An antibody Fv against a BadM/Rrf2 family regulator from Nitrosococcus

The binder covered a largely helical surface of a BadM/Rrf2 family transcriptional regulator from Nitrosococcus, where a hydrophobic patch lay beside polar and charged side chains. No binding measurements enter this account, and every structure and outcome is a prediction.

Target sequence, possibly one domain of the protein: MRFSNRPRYAISAMMNLALVKQQKSITLGDIAQLDNISVSYLEQIFASLRHHGLVEGIRGPGGGYHLTRAAEKITIAEIIAAVDKQPGKLNPLAIATNSVSEAERLWHDFSMRLYDFLNQITLADLARRWPHSHLGIKHGC

Starting antibody: VH: QVQLVQSGAEVKKPGASVKVSCKAFGYTFTDYSMHWVRQAPGQGLEWVGWIDPEKGETRYAQKFQGRVTMTRDTSISTAYMELSRLRSDDTAVYYCARLPSGKRGGFDSWGQGTMVTVSS VL: DIQMTQSPSSVSASVGDRVTIACQASQYIFIMLNWYQQRPGKAPQLLIYKADLLHSGVPSRFSGSGSGTDFTLTINSLQPEDFATYYCQQNAQKPLTFGGGTKLEIK

Computed backbone of the complex, before any changes:
């Protein structure tokens, strides 16, 4: 089982956007400091998120990003799918023709069940349960 | 005012079928999935299955697979559950209940229940 | 399938008491746990969804907590109308499943 860090950082970055009040701007530089990752890596993540319509950039100097939908309408599965290449996905034709091993079929079934579970969890659910977990307790206080 | 109104009580013999209706009022019928839950006398709640009113997609609990059929008529905002080859242990109150489509909440509105009695 | 185990199966309490009802899922469900109240002869009514969100119109003496597999419904300062049967229910995975119920009786 291979898990990249991209989904984890994408979810954390999206939570930072969801937890920021509308009057406060948050930049990729701010998120990079909070999550202790490089700005250039975060730019790659946000390019994928923007391409999938989950975030939108703000024009101008000091611009950042905001969510394109309410946090209640963005699922964790959507975020993962936007930034992950979906390793281990099987060819639907190979599945239909029963041309994959039992181990490959088990892996596909597991992946689909995991996706279905995560697709029920919204960004708002995470933000409610773990407020300030990615902004740190010492944000301004 | 959201309301789910079910058809009246039914008495059936073993081996027969029953079809229970659930008419929705006060909301957009296709915005909520419709679920059926039963409760035998003095017992707990048991999920029977669900239907997506927009697409007509269904899923049933394994013990009812092959005996239950859920349908809907969107033109009159009504869902149906038909249970065939009835047995005495199918005696229960059958509820319809709605669940927000794409929303991960709970059953926020229930029908009044339909008593189905299967006399031996 | 996910089994939901409630405890206790019944509890006797007095008006004004604090009552706690436990619910355990057989596998991880994060916060996909709802609570219902059912009075005799009536349909269940939603109390709490997503483990701790109070449904509209439910008195604030009801609260929920937990995540993962262990969940709790708490009723602070019991009222006469709270004597009913309580069910937990998971909606993380179909088939949706309910706990066995907890009957709350007046002492």

Residues are numbered sequentially along each chain, and antibody residues are marked heavy-chain or light-chain. On the target, F117, I121 and L126 formed the hydrophobic patch, with N119, Q120, D125, R128 and R129 alongside. Each step edited the reference, meaning the best design so far, and was compared with it.

1. With light-chain I31M and K50F, the antibody was predicted to bind more weakly. The isoleucine had rested against target D125 and R129, while the lysine had formed a salt bridge with D125. Losing that charge pair was a plausible cost, but the edits came together and the variant could not be placed reliably.

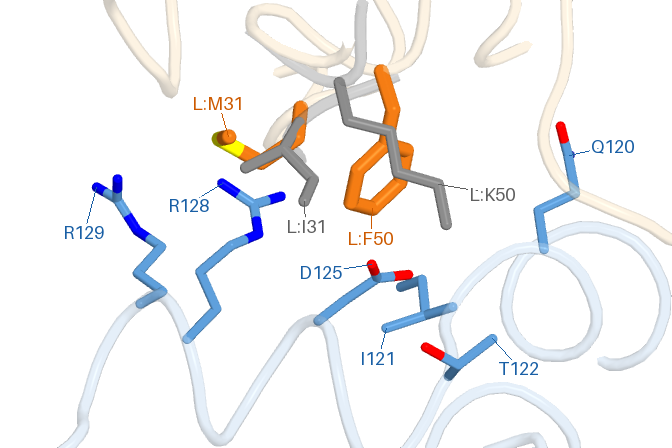
Light-chain I31M and K50F near target D125, R128 and R129, with old side chains gray, new ones orange and target residues blue. In every panel, a dashed line is a polar contact in that particular model; the discussion ignores those that don't recur across predictions.

2. Light-chain M32F, in CDR-L1, also weakened predicted binding. Methionine had lain against target Q120 and I121. A rigid ring may have fitted poorly where a flexible chain had served, although no dependable pose was available to show this.

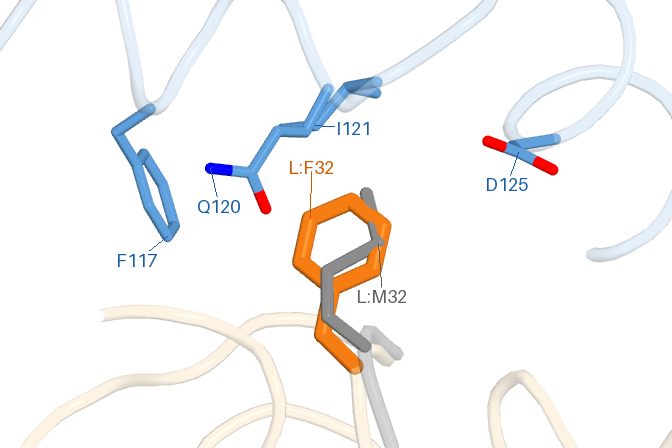
Light-chain M32F near target F117, Q120 and I121.

3. The light-chain K50H variant was predicted to bind more weakly, and its position on the target was uncertain. Histidine is shorter than lysine and mostly uncharged, so it probably could not replace the salt bridge from CDR-L2 to target D125.

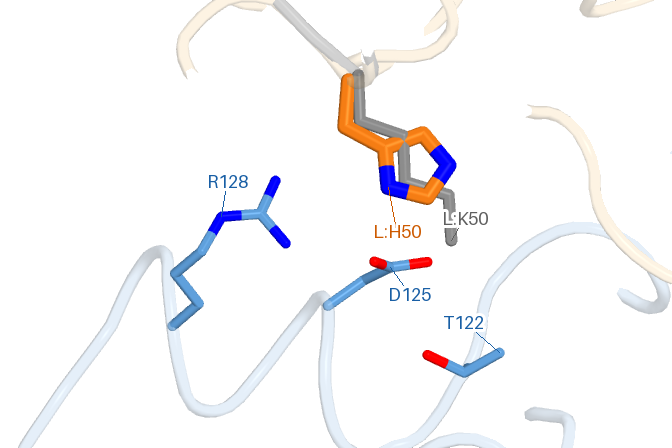
Light-chain K50H, laid onto the earlier pose, near target T122, D125 and R128.

4. With heavy-chain K103N, the design was predicted to bind more tightly and became the reference. The CDR-H3 lysine had made no lasting contact, whereas asparagine settled against target Q120, and light-chain M32 gained contact with target F117. A short, neutral amide may have been easier to accommodate beside the glutamine.

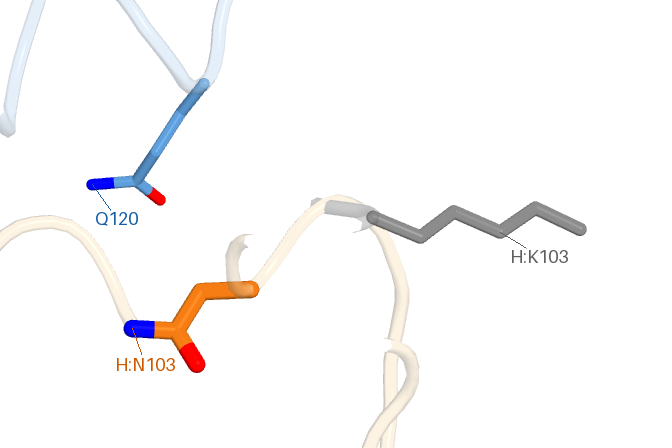
Heavy-chain K103N near target Q120, with the old binder laid onto the new pose.

5. Light-chain I31E with L53Y gave a design predicted to bind far more weakly, with no reliable pose. The isoleucine had touched target D125 and R129, and the leucine R128. Glutamate may have repelled D125, or tyrosine crowded R128, but the effects could not be separated.

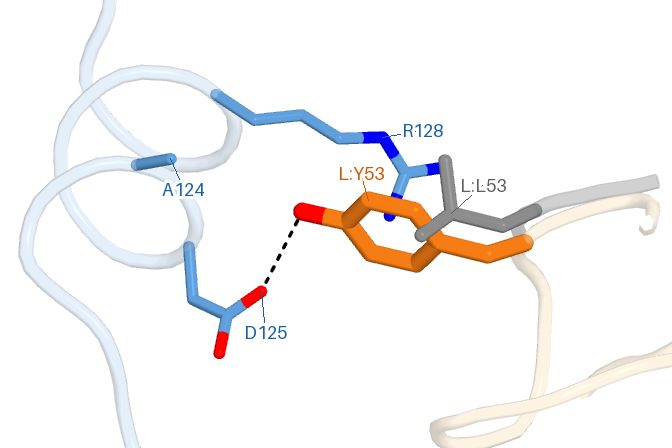
Light-chain L53Y near target A124, D125 and R128.

6. After heavy-chain R104Y and light-chain D52G, the antibody was expected to bind far more weakly and could not be placed with confidence. The arginine had hydrogen-bonded to the backbone of target N119 and leaned on Q120. The aspartate had formed salt bridges with target R128 and R129, which glycine cannot do, though either edit may have contributed.

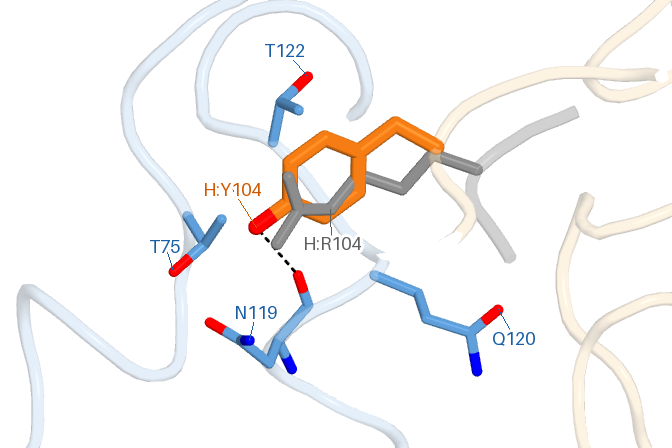
Heavy-chain R104Y near target T75, N119, Q120 and T122.

7. Carrying heavy-chain R104K and light-chain N91Q, the design was predicted to bind more tightly, and both edits were kept. Lysine gave up the arginine's contacts. In CDR-L3, glutamine retained the backbone hydrogen bond to target Q120 and added a side-chain bond, perhaps through its longer reach. Heavy-chain N103 gained contact with target T122, while light-chain M32 left target I121. Neither edit was tested alone.

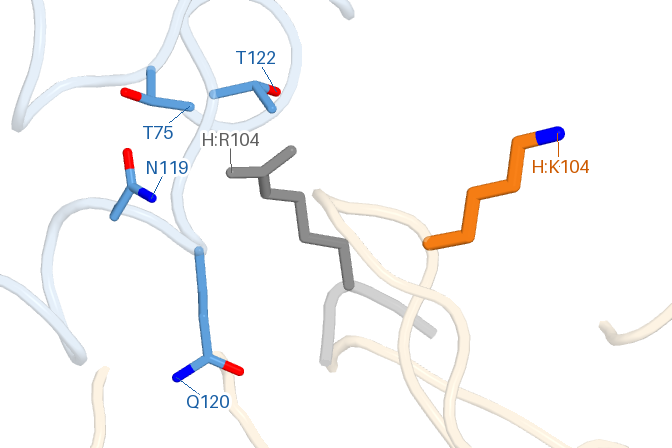
Heavy-chain R104K near target T75, N119, Q120 and T122.

8. Heavy-chain N103K with light-chain F30Y left predicted binding about the same, and the reference stood. Lysine rested on target E72, replacing asparagine's hydrogen bond to that backbone and its contact with T122. Tyrosine kept phenylalanine's contacts with target I121 and L126 but not W130. The edits may each have mattered little here, or offset one another.

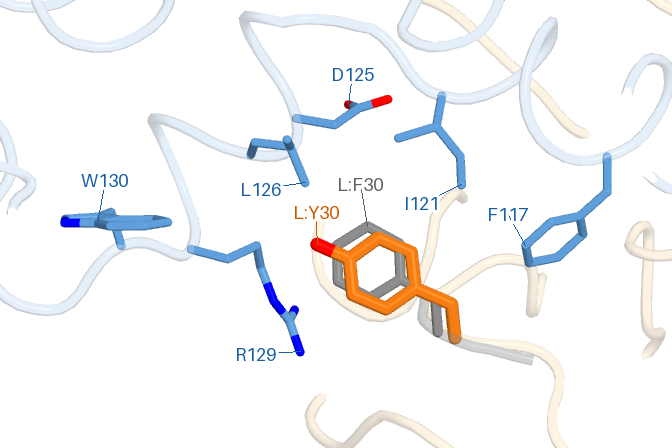
Light-chain F30Y near target F117, I121, L126 and W130.

9. Light-chain L53R made little difference to predicted binding and was not kept. Arginine lay along target R128 as leucine had, but brought like charges close. Light-chain K50 lost its backbone bond to R128, and heavy-chain N103 shifted its packing from target T122 to E72. The retained packing on R128 may explain the tolerance.

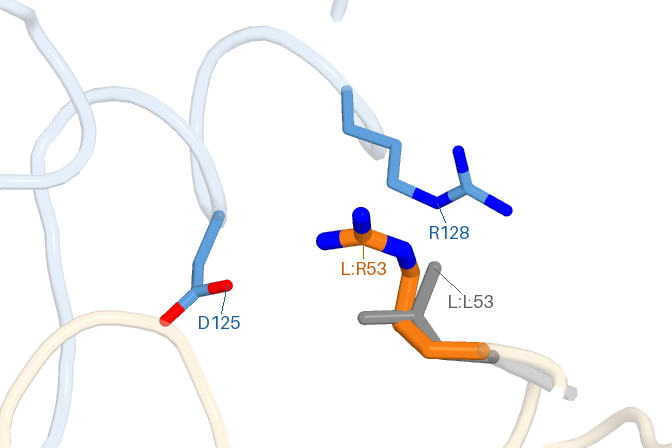
Light-chain L53R near target D125 and R128.

10. The light-chain A92N variant was predicted to bind more weakly. Both residues touched target F117, so the contacts alone did not explain the loss. A small methyl group may have suited the aromatic surface better than an amide that is costly to remove from water.

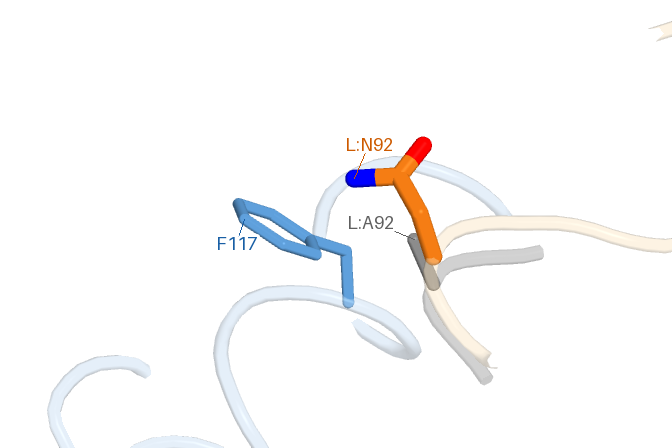
Light-chain A92N beside target F117.

11. With light-chain K50R, the antibody was predicted to bind far more weakly. Arginine kept the salt bridge to target D125 and the hydrogen bonds to Q120 and R128, but no longer packed against D125 and brought its charge near R128. Light-chain Q91 lost its side-chain bond to Q120, amid other gains and losses nearby. Positive charge alone seemed insufficient, perhaps because the larger group disturbed the fit.

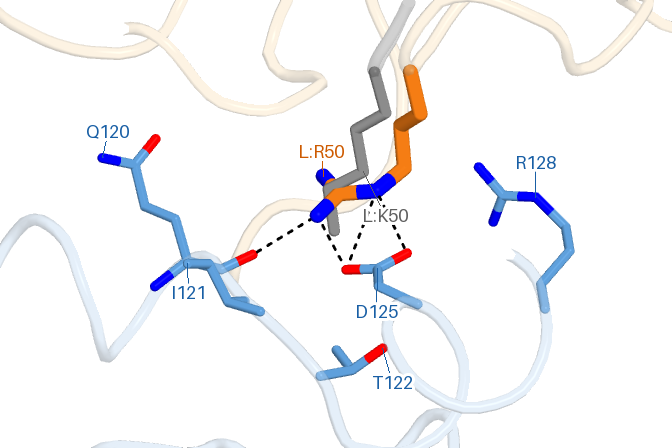
Light-chain K50R near target Q120, D125 and R128.

12. Light-chain M32L produced a design predicted to bind more tightly, which became the reference. Leucine touched target F117 and Q120 just as methionine had, so no new contact accounted for the gain. Its less flexible side chain may have filled the same space at a smaller cost in lost motion.

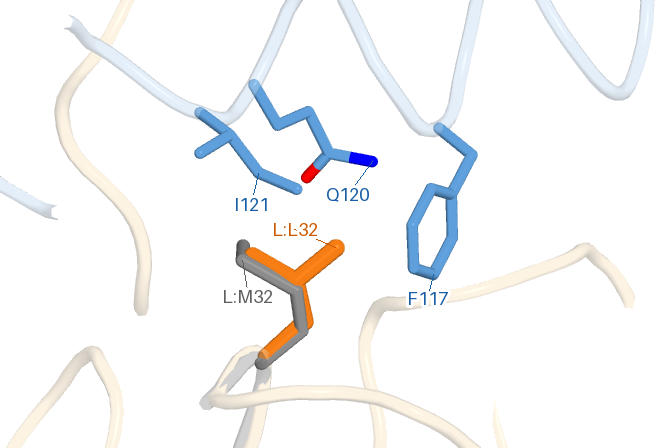
Light-chain M32L near target F117, Q120 and I121.

13. Light-chain Q91L weakened predicted binding. The backbone hydrogen bond to target Q120 survived, but leucine could not supply the side-chain bond. This supported a useful role for the glutamine amide introduced in step 7.

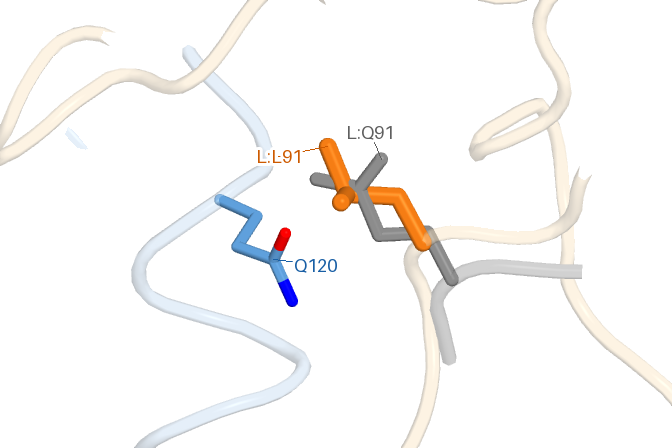
Light-chain Q91L beside target Q120.

14. The light-chain L32F variant was predicted to bind far more weakly. The ring stayed on target Q120 but exchanged F117 for I121. Light-chain K50 and Q91 lost backbone-mediated bonds with Q120, while heavy-chain N103 left target T122 and bonded to Q120. Together with step 2, this suggested that phenylalanine was too bulky here and displaced its neighbors.

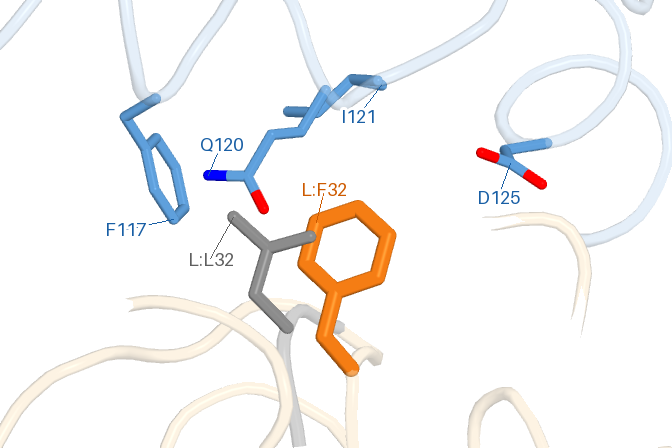
Light-chain L32F near target F117, Q120 and I121.

15. With light-chain F30W and K50N, the design was expected to bind far more weakly, and no trustworthy pose emerged. Phenylalanine had nestled against target I121, L126 and W130, and lysine had paired with D125. Asparagine removed the charge and tryptophan may have overfilled the patch, but their shares of the loss were unknown.

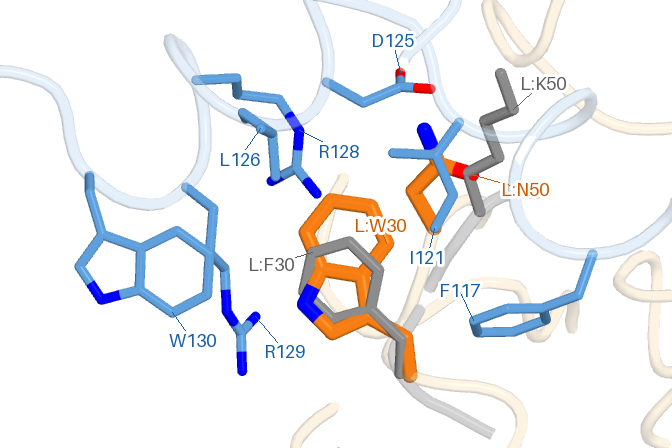
Light-chain F30W and K50N near target I121, D125, L126 and W130.

16. Heavy-chain N103Q left predicted binding essentially unchanged, and the reference kept asparagine. Glutamine stayed against target T122, lost the hydrogen bond to the E72 backbone and reached T75. The added packing may have balanced the missing bond.

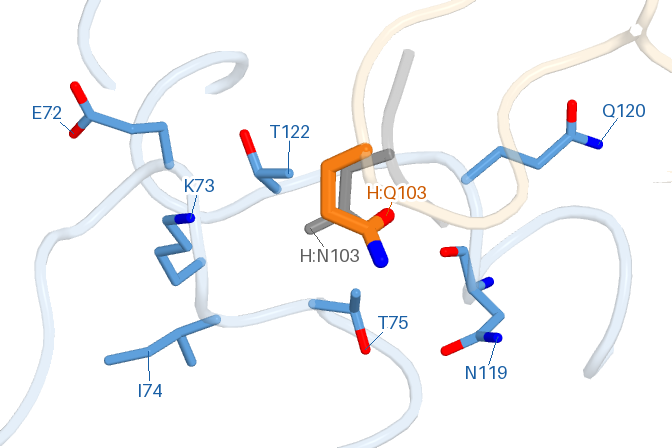
Heavy-chain N103Q near target E72, T75 and T122.

17. With light-chain I31Q, the antibody was predicted to bind far more weakly. Isoleucine had lain against target D125 and R129, whereas glutamine found no stable partner. Light-chain F30 lost contact with target W130, light-chain K50 its backbone bond to R128, and light-chain D52 its salt bridge to R129. The branched, nonpolar side chain therefore appeared to support the interactions around it.

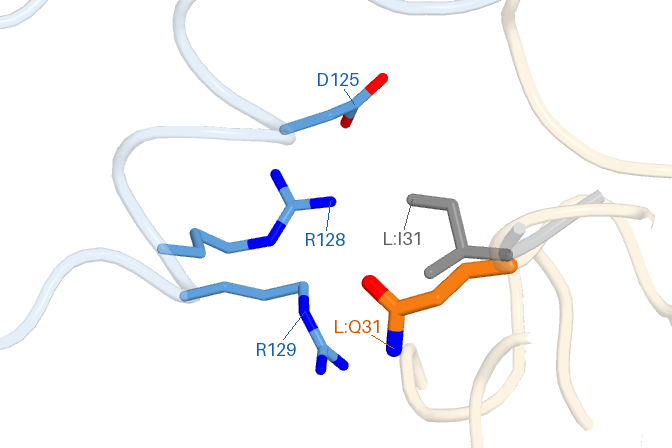
Light-chain I31Q near target D125, R128 and R129.

The best design was the reference from step 12, carrying heavy-chain K103N and R104K with light-chain M32L and N91Q. It was predicted to bind far more tightly than the starting antibody, with moderate confidence in the modelled interface.

Final antibody: VH: QVQLVQSGAEVKKPGASVKVSCKAFGYTFTDYSMHWVRQAPGQGLEWVGWIDPEKGETRYAQKFQGRVTMTRDTSISTAYMELSRLRSDDTAVYYCARLPSGNKGGFDSWGQGTMVTVSS VL: DIQMTQSPSSVSASVGDRVTIACQASQYIFILLNWYQQRPGKAPQLLIYKADLLHSGVPSRFSGSGSGTDFTLTINSLQPEDFATYYCQQQAQKPLTFGGGTKLEIK

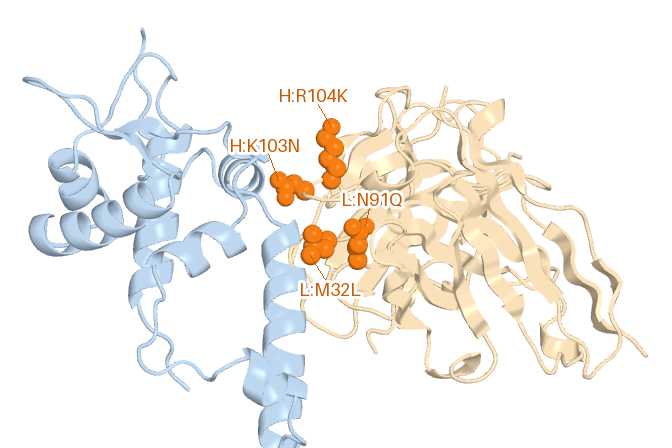
The final complex, with the target pale blue, the binder pale orange and side chains that differ from the start as orange spheres.

The predictions favored an interface carried mainly by the light chain. Its nonpolar contacts came from light-chain F30 on target I121, L126 and W130, light-chain I31 on D125 and R129, light-chain L32 on F117 and Q120, and the small light-chain A92 on F117. Around these, light-chain K50 paired with target D125, the acidic light-chain D52 with R128 and R129, and the amide of light-chain Q91 with Q120. The case for light-chain F30 and D52 was less direct, since neither was edited alone. There was more freedom at heavy-chain 103, where either amide served, and at light-chain 53, which accepted leucine or arginine.

Within the light chain, the predictions favored avoiding phenylalanine at 32, polar replacements at 31 and 92, and loss of the amide at 91. They also favored keeping lysine at light-chain 50, where even arginine was a poor substitute.